The starting design was a 64-residue minibinder, two helices joined by a loop, with both helices lying against a largely helical site on a DUF2202 domain-containing protein from Thermococcaceae. All structures and binding outcomes described here were computed, and none was measured in an assay.

Starting design: MSEERKELLRIGIEYAIAETLRVRDRIRDLDDGDDDEIEEALELAIKARRIMDRVIEKLEEEEQ

Target: MDMVLQLIEKYNLTDPVEGKGIGEFSNPEIQALYNQLVARGEESEIEALKVGALIEEIDIKDLEEWLSKVDNEDIKIVFENLMEGSKNHLRAFTKVLANNYGVKYSPQVLSEEEYQSIVGN

Modelled complex:
């Protein structure tokens, strides 16, 4: 329990602009997505790992779109670093699913070709 | 596996979802011509990524 709280305090990960707590969003579409994903992840460890992988797929797709629109080279470098981190996380979640639970993850956001180029299957 | 691993996964994923969706929410609200607001949203994304890094690091350590 308190390990995750220690991480939050160490990195100060709140929304400083709106002052909202964790998981509170003004956008109803984002709020609904958050609620749905959290509920799914509470069903089992396997589902939690799948939700983690799904979130990384969403990040990768969003970052690809944002990279195509951004003209600032310094911002592009940050987006590229974030995308590589999301790819690393996707590889980690899918590896745990396969090795610990015998579950083969199938991409839900990325194309099959793009997914295989990241995880190597 | 362990009860601690289950609790870490459940709570850590919840926080990672929240911070990831916070970034998506902030960037989707920005016009493409305002680089300063995009940089602020990216700083939030970097912080959120560090939480996920730590969750994964702990999951991989307990695997061994």
């Amino acid at each position: 329990m308190d390990m995750v709280l220690q991480l939050i305090e160490k990195y100060n990960l709140t929304d400083p602009v709106e002052g909202k707590g964790i998981g509170e969003f003004s956008n109803p579409e984002i709020q609904a997505l958050y609620n749905q994903l959290v509920a799914r992840g509470e069903e089992s460890e396997i589902e939690a790992l799948k939700v983690g992988a799904l979130i990384e797929e969403i990040d990768i797709k969003d970052l690809e779109e944002w990279l195509s629109k951004v003209d600032n080279e310094d911002i592009k470098i940050v987006f590229e670093n974030l995308m590589e981190g999301s790819k690393n996380h996707l590889r980690a979640f899918t590896k745990v699913l396969a090795n610990n639970y015998g579950v083969k993850y199938s991409p839900q956001v990325l194309s099959e070709e793009e997914y295989q180029s990241i995880v190597g299957n | 596996m362990s009860e601690e691993r289950k609790e870490l996964l459940r709570i850590g994923i919840e926080y990672a979802i929240a911070e990831t969706l916070r970034v998506r929410d902030r960037i989707r609200d920005l016009d493409d011509g305002d680089d300063d607001e995009i940089e602020e949203a990216l700083e939030l994304a970097i912080k959120a990524r560090r939480i996920m890094d730590r969750v994964i690091e702990k999951l991989e350590e307990e695997e061994q």

On helix 1, binder I17 and L21 sat against a hydrophobic patch around target Y34, binder R24 formed a salt bridge with target D62, and binder K6 and R10 lay beside the target's acidic E45 and E42. Helix 2 ran along target I75, F79, L82 and F93, with binder D53 hydrogen-bonded to target H89. This design was the first lead, and each mutant was made from, and compared with, the current lead.

## Mutant 1: D25E

The D25E substitution was predicted to be neutral for affinity. Binder D25 had touched target I30, whereas the longer glutamate reached target F25 and hydrogen-bonded to the backbone of S26 and N27. It also approached the negative charge of target E18, which may have offset those bonds.

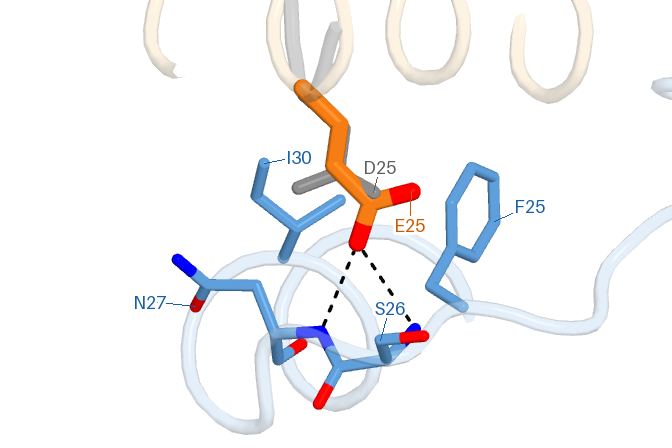
D25E beside target F25, S26, N27 and I30, with the old side chain in gray, the new one in orange and target residues in blue. The close-ups each come from a single predicted structure, whose polar contacts are dashed; the text follows the consensus of the predictions, so the two can differ.

## Mutant 2: R49W

It seemed that R49W left predicted affinity about where it was. On helix 2, the tryptophan kept the arginine's contact with target L82 and spread onto G85 and H89, but covering more surface brought no clear benefit.

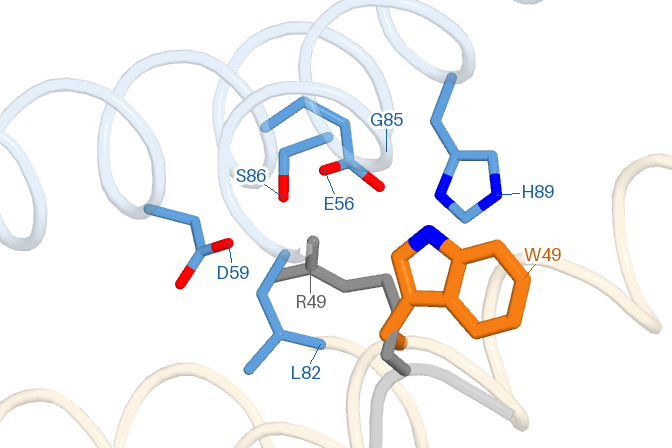
R49W near target L82, G85 and H89.

## Mutant 3: I38M

Next came I38M, modelled as binding about as tightly as the current lead. The isoleucine on helix 2 had rested on target I75, and the flexible methionine also reached the rings of target W66 and F79. Small losses elsewhere may have balanced this gain.

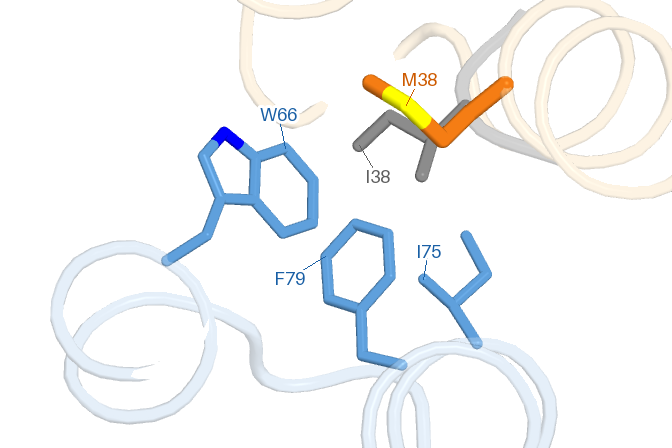
I38M near target W66, I75 and F79.

## Mutant 4: E7R

For E7R, the prediction was essentially no effect on binding. The glutamate, early in helix 1, had touched target M1, while the arginine found no lasting partner. The original contact probably contributed little.

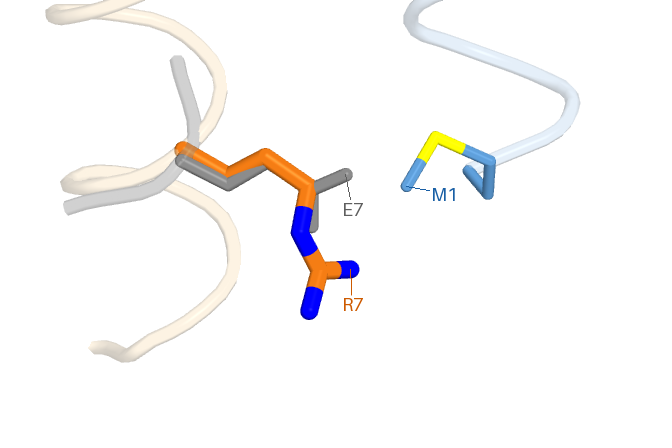
E7R near target M1.

## Mutant 5: L21I

Compared with the current lead, L21I produced far looser predicted binding. The leucine had nestled among target F25, L33 and Y34. The mutant could not be placed reliably, so its contacts were unknown. Isoleucine is similarly hydrophobic but branches nearer the backbone, suggesting that shape mattered here.

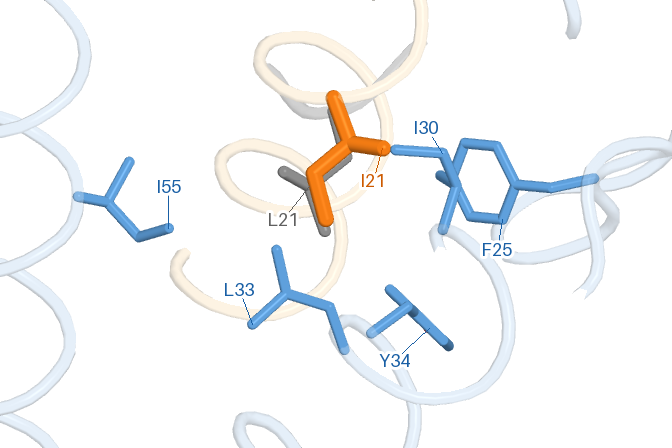
L21I near target F25, L33 and Y34.

## Mutant 6: D35E and D53H

Together, the D35E and D53H substitutions greatly reduced predicted affinity. On helix 2, binder D35 had only grazed target N72 and I75, while D53 had bonded to target H89. No dependable complex emerged. Disturbing that bond was a plausible cause, but neither mutation was tested alone.

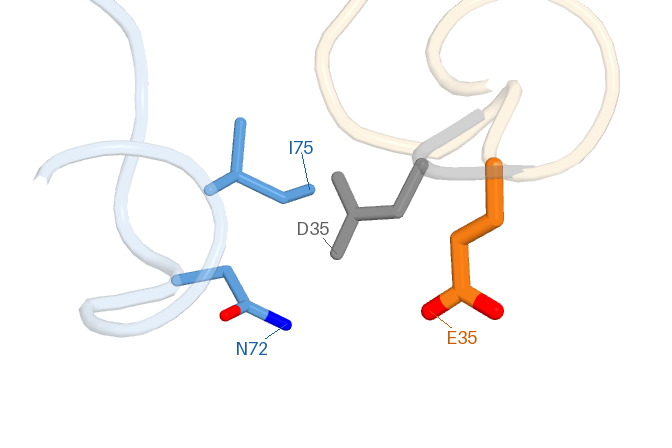
D35E near target N72 and I75.

## Mutant 7: D53K

D53K appeared to leave predicted affinity far lower, again without a trustworthy placement. A short hydrogen-bond acceptor had become a long, positive donor, which probably made a poor partner for target H89. The starting design remained the current lead.

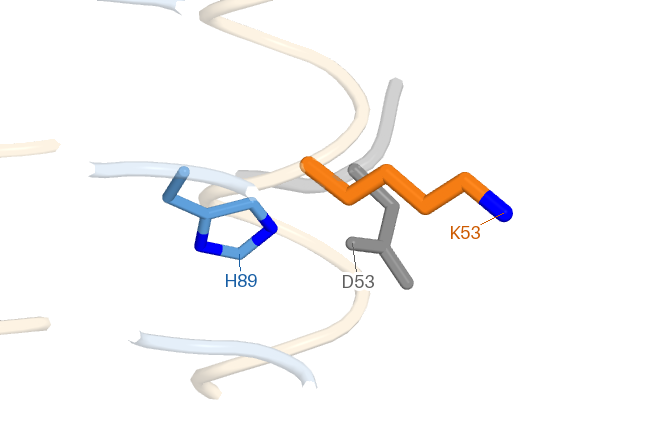
D53K near target H89.

## Mutant 8: K6F

The mutation evaluated was K6F, and the result was a tighter predicted binder than the current lead. The lysine had touched target E45, and the phenylalanine lay across E42, S44 and E45. Even acidic residues offer carbon surface, which a flat ring may have covered better. K6F was carried forward.

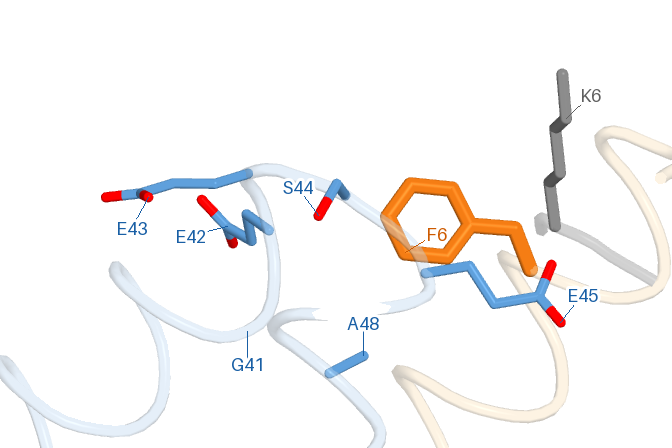
K6F near target E42, S44 and E45.

## Mutant 9: E63Y

For E63Y, the binding prediction was strongly favorable. In the current lead, this glutamate at the end of helix 2 had hydrogen-bonded to target N99. The tyrosine settled against target V96, N100 and Y101 and hydrogen-bonded to Y101, so a ring with a polar tip apparently suited this mixed surface. Binder F6 meanwhile shifted toward target A48 and L49. E63Y joined K6F in the current lead.

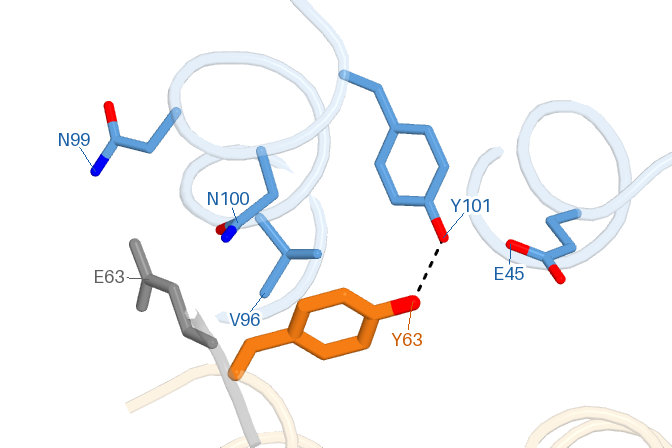
E63Y near target V96, N99, N100 and Y101.

## Mutant 10: E43A

Set against the current lead, E43A gave roughly equivalent computed binding. Neither glutamate nor alanine at this helix 2 position engaged the target, so there was probably little to lose or gain.

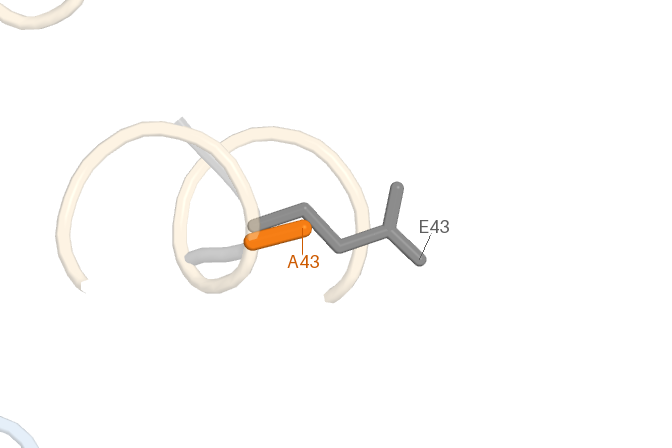
E43A, with no target residue near enough to draw.

## Mutant 11: E7Y and D25V

The paired E7Y and D25V substitutions sharply reduced predicted affinity. Binder Y7 removed a negative charge near target E42 but found no stable contact. Binder V25 removed another near target E18 and still touched I30. Elsewhere, binder R10 lost its hydrogen bond to the backbone of target G41. That loss, or valine's poor fit in helices, might have contributed, but neither mutation could be singled out.

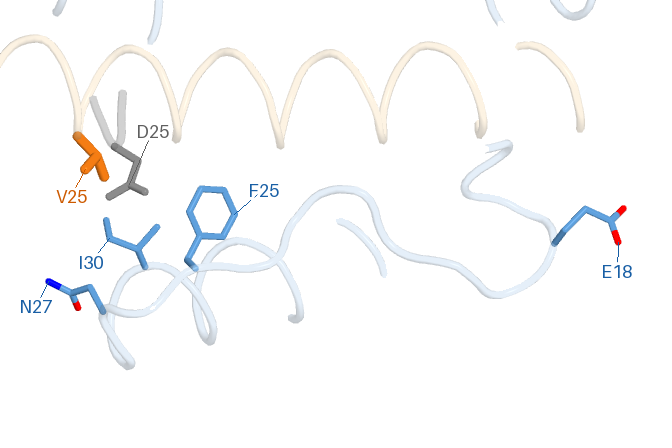
D25V near target E18, F25, N27 and I30.

## Mutant 12: Y15R and E40P

Y15R with E40P seemed to leave modelled affinity unchanged. Binder Y15 had touched target L7, I8 and I22, of which the arginine kept only I22. Binder position 40 stayed out of contact, and proline, usually a helix breaker, was tolerated there. A new salt bridge between binder D32 and target K69 may have compensated for the lost packing.

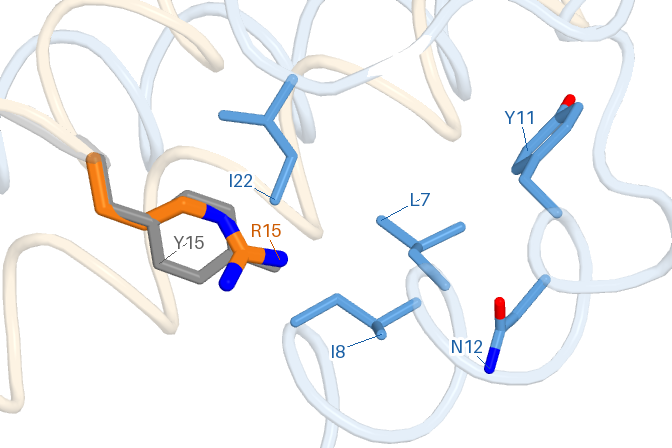
Y15R near target L7, I8 and I22.

## Mutant 13: D25E

D25E was evaluated again, and the mutant was predicted to bind about as tightly as the current lead. The glutamate once more traded target I30 for F25 and backbone bonds to S26 and N27. This time it avoided target E18, so repulsion alone could not explain the lack of gain.

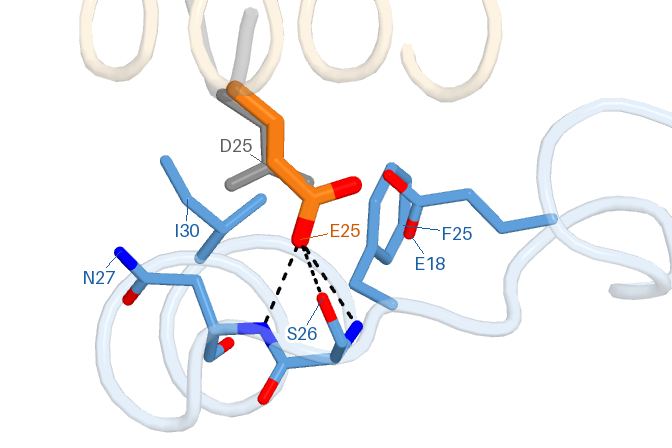
D25E near target E18, F25, S26, N27 and I30.

## Mutant 14: A41I

For A41I, the computed effect on binding was negligible. Neither alanine nor the bulkier isoleucine on helix 2 held contact with the target, so the added hydrophobic surface apparently went unused.

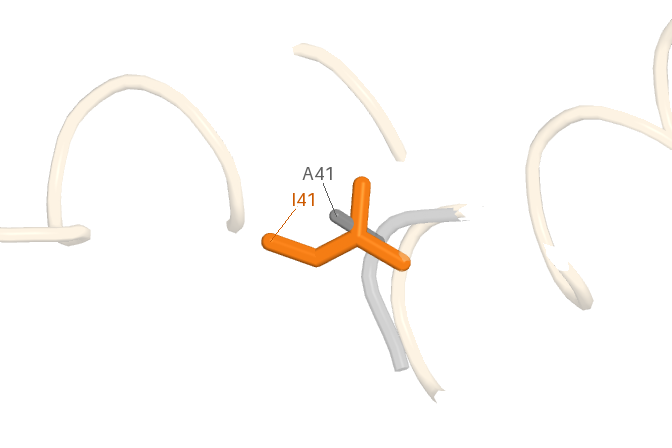
A41I, with no target residue near enough to draw.

## Mutant 15: V23A and D32P

Compared with the current lead, V23A with D32P produced tighter predicted binding. Binder position 23 had no steady partner before or after. In the loop, D32 had only brushed target K69, whereas proline rested against both W66 and K69. Binder I27 also reached target F79, and binder D35 hydrogen-bonded to target N72. Proline may have stiffened the loop in a useful shape, although its share could not be separated from that of V23A. Both mutations were carried forward.

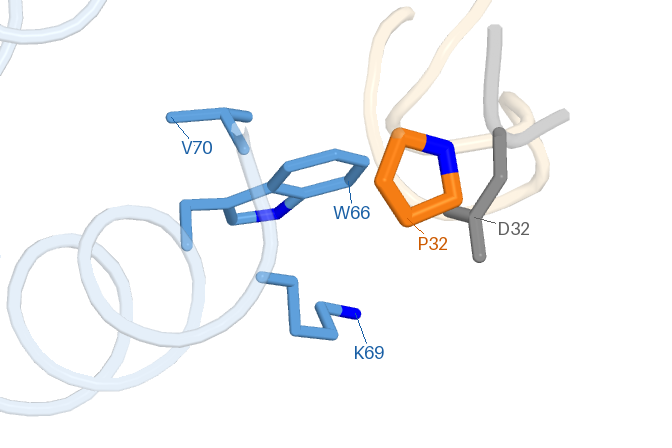
D32P near target W66, K69 and V70.

## Mutant 16: D25E and I56T

The D25E and I56T substitutions were together about neutral for predicted affinity. Binder D25 already bonded to target N27, and glutamate bonded to the backbone of S26 and N27 while nearing target E18. On helix 2, threonine preserved the isoleucine's contacts with target H89, A92 and F93, perhaps because it branches similarly.

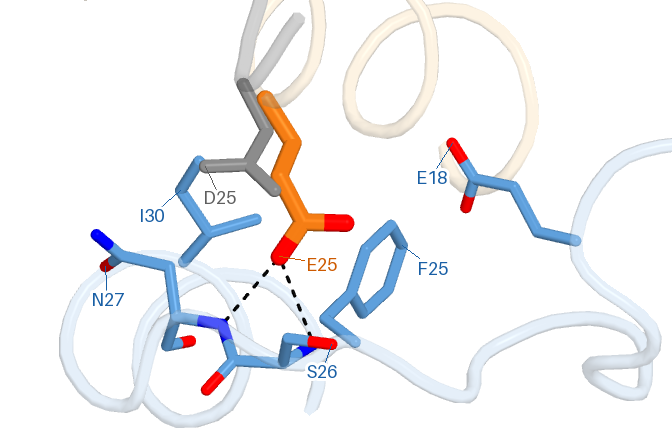
D25E near target E18, S26, N27 and I30.

## Mutant 17: L42V and D53T

It seemed that L42V with D53T left predicted affinity lower. Valine still touched target V78 and F79, and threonine still bonded to target H89. However, binder I27 and I38 lost target F79, and binder E39 lost target I75. The shorter valine may have loosened this cluster, or the aspartate's charge may have been missed, and the pair did not distinguish these explanations.

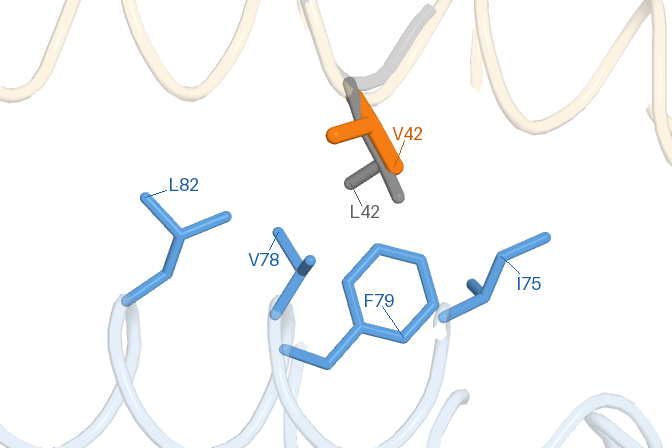
L42V near target I75, V78, F79 and L82.

## Mutant 18: R10E

For R10E, the binding prediction was strongly unfavorable. The arginine had lain against target E42 and bonded to the backbone of G41. The glutamate bonded to the backbone of target E42 instead but put a negative charge beside that acid, and binder F6 and I13 lost target L49 and F93, respectively. Repulsion was a likely contributor.

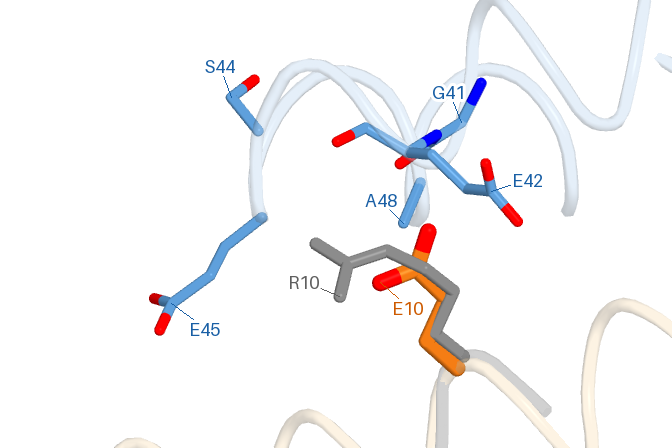
R10E near target G41, E42, E45 and A48.

## Mutant 19: D25E

D25E alone, compared with the current lead, produced about equivalent modelled binding. The glutamate kept target I30 and again reached F25 and the backbone of S26 and N27, while binder R24 lost its packing against target D62. The extra hydrogen bonds brought no evident advantage, and the mutation was not kept.

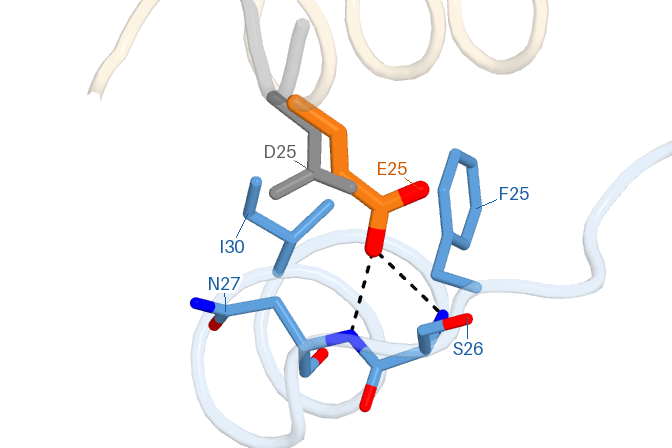
D25E near target F25, S26, N27 and I30.

## The final design and what the predictions favored

The best design carried K6F, V23A, D32P and E63Y. It was predicted to bind far better than the starting design, with a confidently modelled interface.

Final design: MSEERFELLRIGIEYAIAETLRARDRIRDLDPGDDDEIEEALELAIKARRIMDRVIEKLEEEYQ

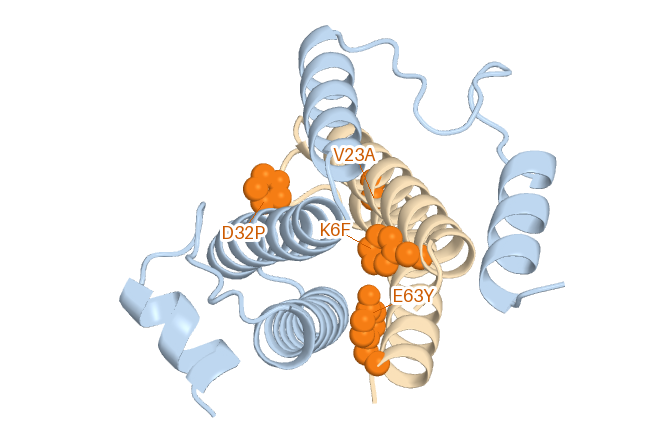
The whole final complex, with the target in pale blue, the binder in pale orange and side chains that differ from the start as orange spheres.

The predictions favored aromatic side chains near both ends of the binder: phenylalanine at position 6, against target E45, A48 and L49, and especially tyrosine at 63, against target V96, N100 and Y101. They also favored proline at binder position 32, beside target W66 and K69, tested only together with alanine at 23.

They supported keeping binder R10 by the target's acidic E42, binder L21 against target F25 and Y34, and binder D53 at target H89. Keeping binder L42 against target V78 and F79 was a less certain preference. Larger side chains at binder positions 25, 38 and 49 added contacts without clear predicted gain. The changes to avoid were charge reversal at 10 or 53, isoleucine at 21, and the pairs D35E with D53H, E7Y with D25V, and L42V with D53T.